Biochemist: The target is an anti-sigma regulatory factor, a Ser/Thr protein kinase from Allonocardiopsis opalescens, possibly shown as just one domain. Its sequence is: MSNLALRNSDRLRHEADAAATFRGTIAAVPDARRWTRRMLAHAGVPADVADTALLLVSELAANAVRHTRSGEPGGRFRLRVRCAAGAVRVECDDQGGRDGARPRYTMSAPDAVGGRGLALVARLSAAYGHRTAPSGGTAHVELRWPAPSRT
The binder is a 91-residue minibinder, and it starts as: GLRRRVRRFRREFRRLARRLGVSPRDARRYRRLFREIARAIRELERTGDRDEFRRRARNPLVKAYDKYGRSRTGDRLLVELADMIKELAPQ
Where does it sit?

Structural biologist: Binder helices 3 and 4 do most of the work. Helix 3 faces a target helix carrying D48, D51, T52, L55 and E59, with R33 close by. Helix 4 lies over the stretch from R116 to R123. So the site mixes greasy spots, mainly L55, L120 and L124, with charges of both signs. Everything here, structures and outcomes alike, is computed; no assay stands behind it.

Biochemist: Take V62H+Y65W+S71E first. In helix 3, V62 packs against the target's T52 and L55, while Y65 covers L55, E59 and L120 and hydrogen-bonds to E59. S71, in the loop before helix 4, only grazes R116.

Structural biologist: Predicted affinity falls sharply, so the starting design remains the current lead. The model finds no placement it trusts, which leaves no new contacts to read. One possible reason is that histidine is more polar than valine and suits T52 and L55 less well, but three swaps came together and none can be singled out.

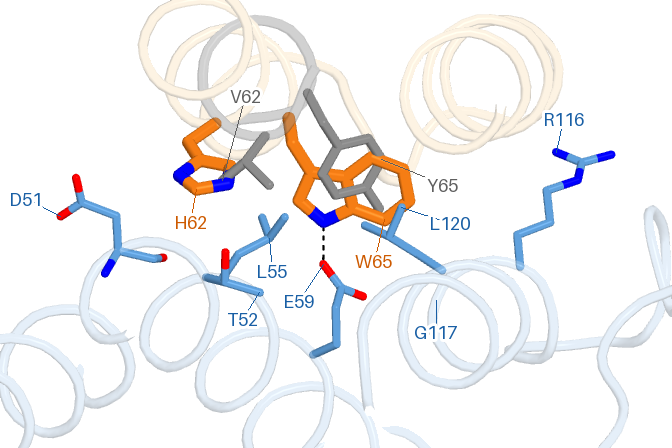
Close-up of V62H and Y65W, with old side chains gray, new ones orange, and the target's residues, including T52, L55, E59 and L120, in blue. Each close-up shows one of several predicted models, with close polar atoms joined by dashes; the discussion ignores those that don't recur across predictions.

Biochemist: Next is G69P, in the loop after helix 3. G69 has no lasting contact with the target.

Structural biologist: The predicted effect is close to nil, and the lead stays as it was. P69 doesn't touch the target either, though N59 of the binder now rests against D48. A likely reading is that a residue facing away from the target has little direct say in binding.

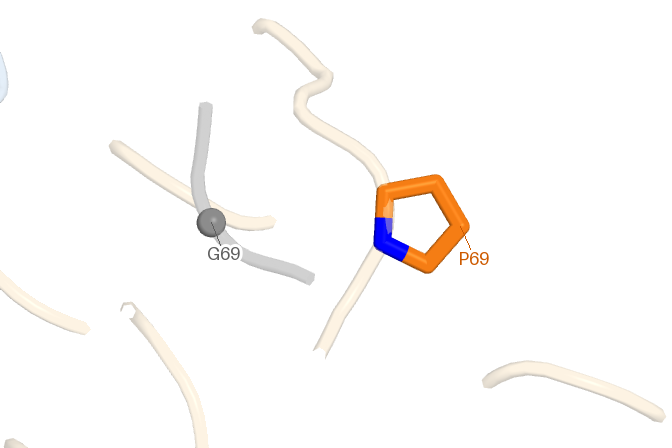
Close-up of G69P, with the old binder laid onto the new pose and no target residue near enough to be drawn.

Biochemist: Now Y65I alone. The tyrosine gives up its place against L55, E59 and L120, along with its hydrogen bond to E59.

Structural biologist: This variant ranks better than the current lead and replaces it. I65 still packs on L55 and L120 but no longer reaches E59. Isoleucine is greasy, like those two leucines, which probably lets it manage without the polar contact in this setting.

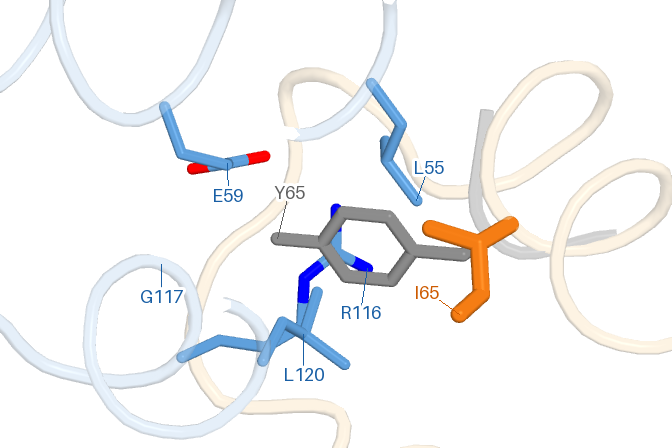
Close-up of Y65I, with the target's L55, E59 and L120 among the residues drawn.

Biochemist: With I65 in place, consider G74Q, near the start of helix 4. G74 makes no steady contact with the target.

Structural biologist: By the model, it is more likely to bind, and it becomes the current lead. Q74 itself still touches nothing on the target. The gains are elsewhere: D75 forms a salt bridge with R116, and Q91 hydrogen-bonds to the backbone of A126, although R70 now sits near the like charge of R116. The contacts don't show how Q74 brings this about; perhaps losing a flexible glycine steadies the helix.

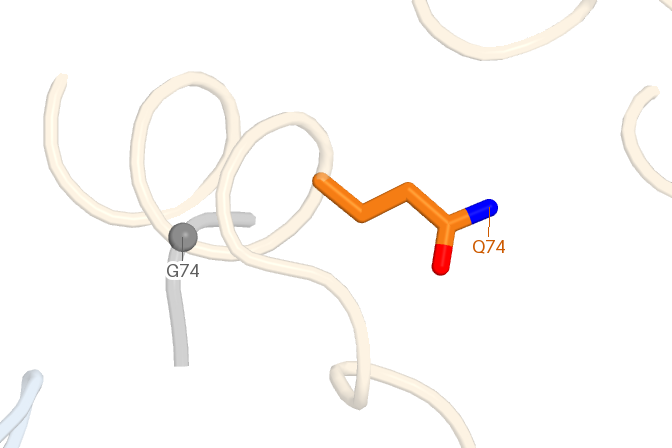
Close-up of G74Q, with the old binder laid onto the new pose and no target residue near enough to be drawn.

Biochemist: R58Q+D66N+K86S changes three charged residues. R58 packs on L124 and hydrogen-bonds to its backbone, D66 pairs with R33 in a salt bridge, and K86 packs on R123 and hydrogen-bonds to the backbone of A122.

Structural biologist: It ranks far worse, and the lead is unchanged. Q58 keeps only the packing on L124. N66 hydrogen-bonds to R33 and to the backbone of D51, but it has no charge to offer the arginine. S86 hardly reaches R123, and Q91 lets go of A126. Lost charge and reach may both matter, though the swaps can't be separated.

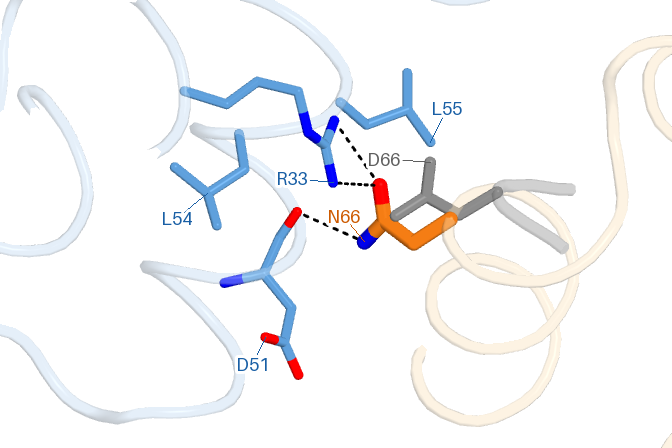
Close-up of D66N, with R33, D51 and L55 among the target residues drawn.

Biochemist: Then R58I by itself, at the same helix 3 position beside L124.

Structural biologist: Predicted affinity drops a long way, and the variant is set aside. I58 still packs on L124, but the hydrogen bond to that residue's backbone is gone, and K86 no longer packs on R123. Isoleucine has no polar group to replace the one arginine used, so grease alone seems not to be enough here.

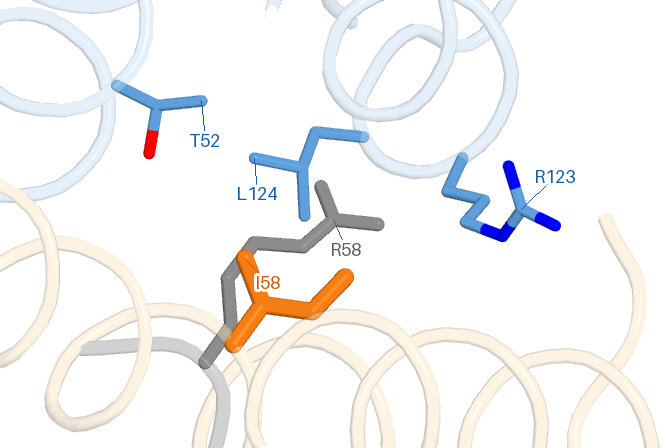
Close-up of R58I, with the target's T52, R123 and L124 drawn.

Biochemist: V62A+K63Q+D75E is another triple. V62 packs on D51, T52 and L55, K63 just brushes D51, and D75 packs on R116 and forms a salt bridge with it.

Structural biologist: The predicted effect is strongly negative, and the lead holds. The model offers no reliable pose, so the fate of those contacts is unknown. Alanine is smaller than valine and would probably fill less of the space by L55, but the blame can't be assigned.

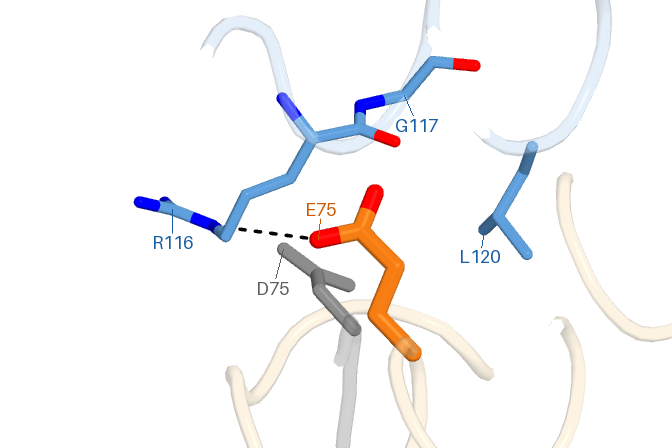
Close-up of D75E, with R116, G117 and L120 of the target drawn.

Biochemist: What about I65Y, which puts the tyrosine back now that Q74 is present? I65 is packing on L55 and L120.

Structural biologist: It is much less likely to bind, by the model, and I65 stays. Yet Y65 recovers E59, both by packing and by a hydrogen bond, and R70 forms a salt bridge with E59 as well. Q91 loses its bond to the backbone of A126. On contacts alone the variant looks well equipped, so they don't explain the size of the fall.

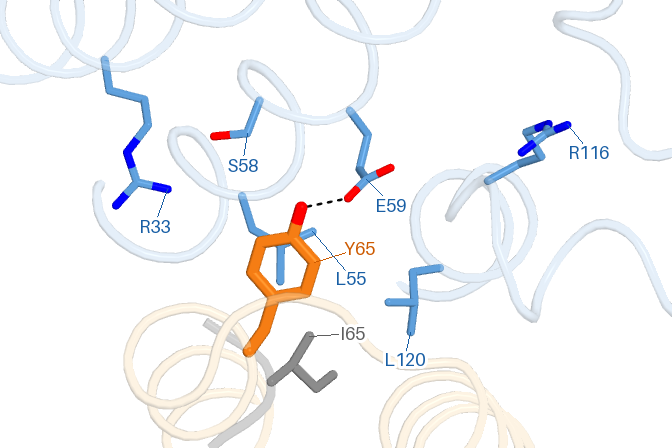
Close-up of I65Y, with L55, E59 and L120 among the target residues drawn.

Biochemist: The same swap also appears in N59R+I65Y+D83E. N59 packs on D48, I65 on L55 and L120, and D83, in helix 4, both packs on R123 and forms a salt bridge with it.

Structural biologist: This one ranks better, and all three swaps carry forward into the current lead. R59 has no steady contact, Y65 packs on L55, S58, E59 and L120 and hydrogen-bonds to E59, and E83 keeps the salt bridge with R123. A82 also gains packing on L124. Since I65Y alone did badly, the tyrosine's value seems to depend on its company, but which partner matters isn't resolved.

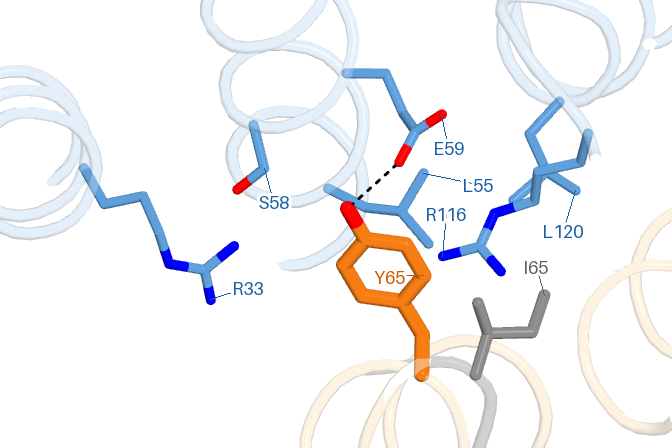
Close-up of I65Y in the variant that also carries N59R and D83E, with L55, S58, E59 and L120 among the target residues drawn.

Biochemist: Y30F+A64F+R76D falls on three residues, in helices 2, 3 and 4, that have no steady contact with the target.

Structural biologist: Predicted affinity falls steeply, and the lead is kept. No dependable pose comes out, so the contacts can't say why. The changes are considerable, with a much bulkier side chain at 64 and a reversed charge at 76, but the group doesn't reveal which one hurts.

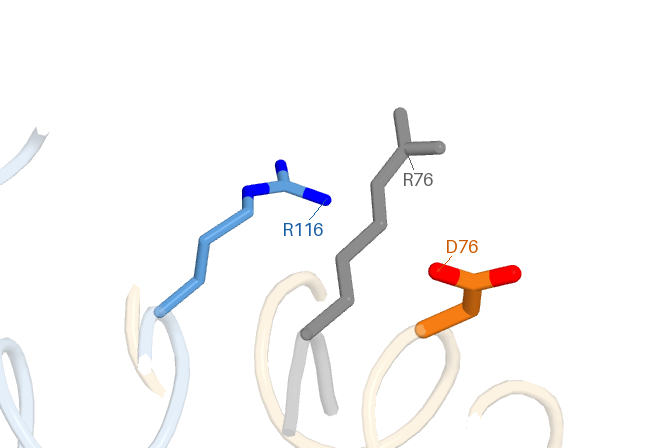
Close-up of R76D, with the target's R116 drawn.

Biochemist: A89L lies in the loop after helix 4, where A89 has no lasting contact either.

Structural biologist: It ranks far worse, and A89 stays. The model can't place the binder with any confidence. Leucine is larger and greasier than alanine, which may disturb the binder's end, but no contact confirms that.

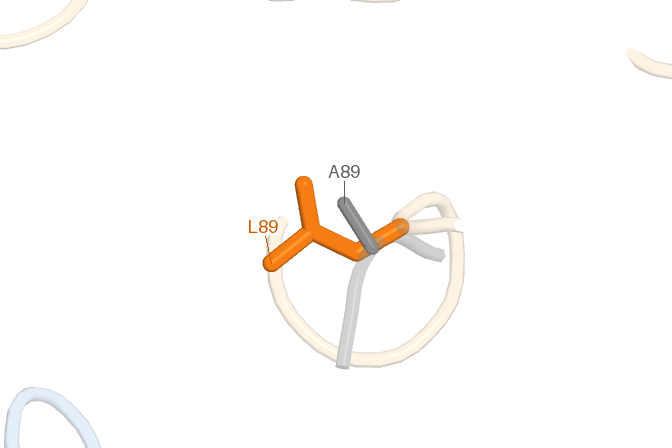
Close-up of A89L, with the variant laid onto the earlier design's pose and no target residue near enough to be drawn.

Biochemist: R76D on its own, then, still at a position that doesn't touch the target.

Structural biologist: The predicted effect is again strongly negative, and R76 remains. D76 makes no steady contact, but the whole pose shifts: Y65 loses its hydrogen bond to E59 and its packing on S58, V62 comes away from D51, and D66 moves onto L55. Reversing the charge probably upsets how the binder holds itself or sits on the site. It is enough to account for a large fall without Y30F or A64F, though it doesn't clear them.

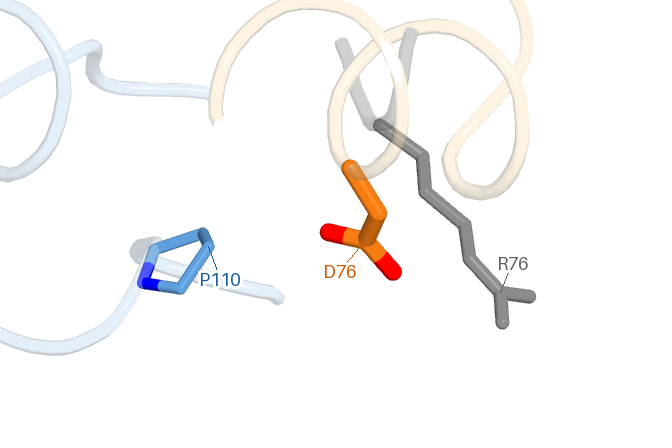
Close-up of R76D as a single swap, with the target's P110 drawn.

Biochemist: E83H tests the residue that packs on R123 and forms a salt bridge with it.

Structural biologist: By the model, this variant is far less likely to bind, so E83 is retained. H83 still packs on R123 but the salt bridge is gone, as is the one between D75 and R116. Histidine is mostly neutral at ordinary pH, so it likely can't answer the arginine's positive charge.

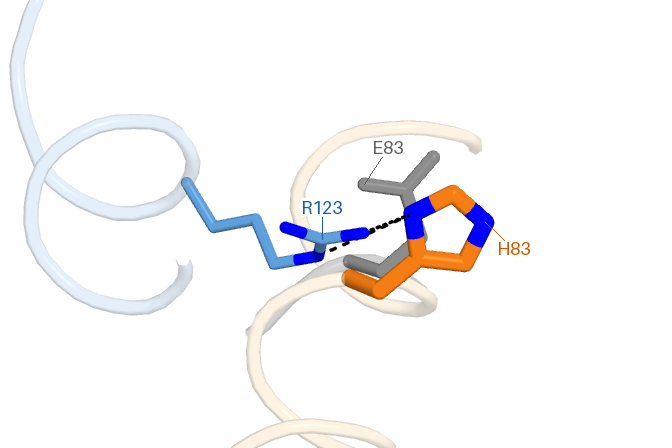
Close-up of E83H, with the target's R123 drawn.

Biochemist: Y65N returns to the tyrosine that packs on L55, S58, E59 and L120 and hydrogen-bonds to E59.

Structural biologist: It ranks far worse, and Y65 stays. There is no trustworthy pose to inspect. Asparagine is polar but small and has no aromatic ring, so it probably covers the two leucines poorly.

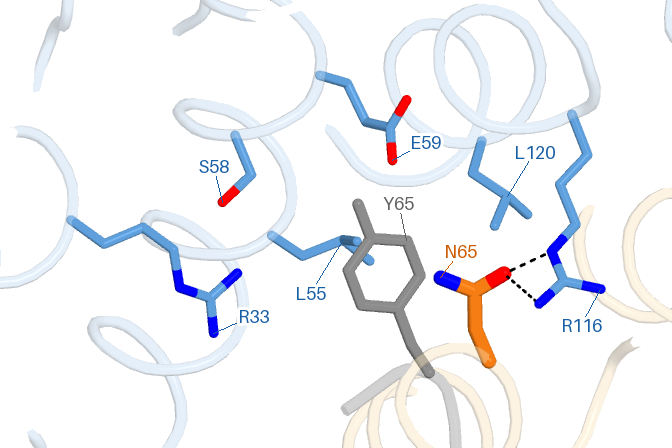
Close-up of Y65N, with L55, S58, E59 and L120 among the target residues drawn.

Biochemist: And Y65T, at the same spot with the same contacts at stake?

Structural biologist: Predicted affinity falls heavily here too, and the lead is unchanged. Again the model settles on no clear pose. Threonine is also much smaller than tyrosine, so lost coverage of L55 and L120 is a fair guess.

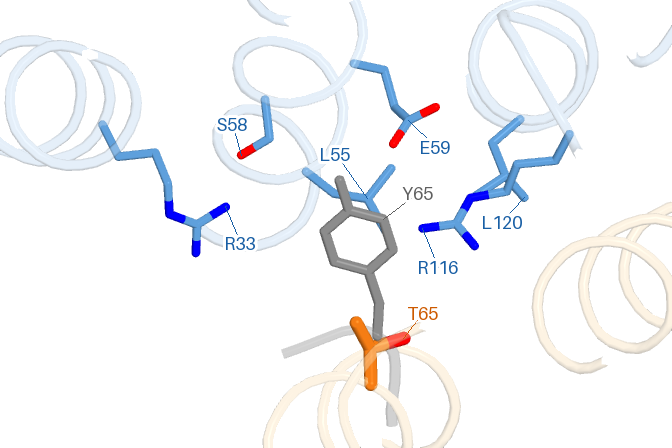
Close-up of Y65T, with the variant laid onto the earlier design's pose and L55, S58, E59 and L120 among the target residues drawn.

Biochemist: Which design comes out on top?

Structural biologist: The one carrying N59R, G74Q and D83E relative to the start, with tyrosine back at 65. It ranks far better than the starting design, and its predicted interface is confident. Its sequence is: GLRRRVRRFRREFRRLARRLGVSPRDARRYRRLFREIARAIRELERTGDRDEFRRRARRPLVKAYDKYGRSRTQDRLLVELAEMIKELAPQ

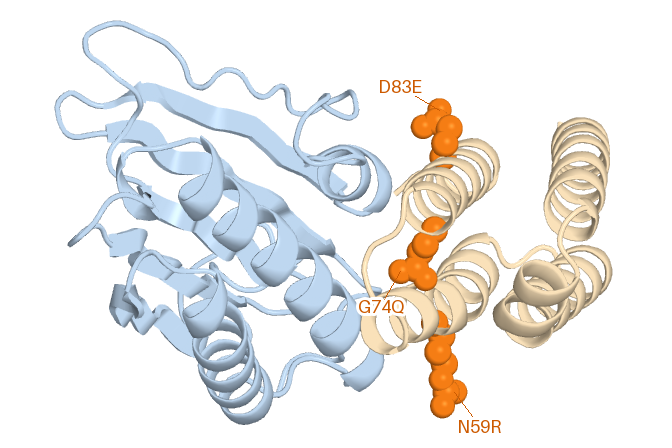
The whole final complex, with the target pale blue, the binder pale orange, and the side chains that differ from the start shown as orange spheres.

Biochemist: So what does this target want from a binder?

Structural biologist: At 65, the predictions favor a large side chain that covers L55 and L120. Tyrosine serves in the final design and isoleucine did in earlier ones, so context counts, while asparagine and threonine are best avoided. At 83 they favor an acid facing R123, and histidine fares badly. At 58 they favor arginine, which packs on L124 and bonds to its backbone; isoleucine manages only the packing.

Biochemist: And the positions that only changed in groups?

Structural biologist: There the advice is softer. V62 suits the patch around T52 and L55, D66 pairs with R33, D75 pairs with R116, and K86 reaches the backbone of A122. Keeping them is sensible, but no single swap proves their worth. V79 and A82 pack on the helix 4 side and were never varied. Away from the contacts, R76 and A89 still matter: aspartate at 76 and leucine at 89 are both predicted to be costly, whereas 69 accepts proline. One weakness may remain, because R70 sits near the target's R66 and R116, all positively charged.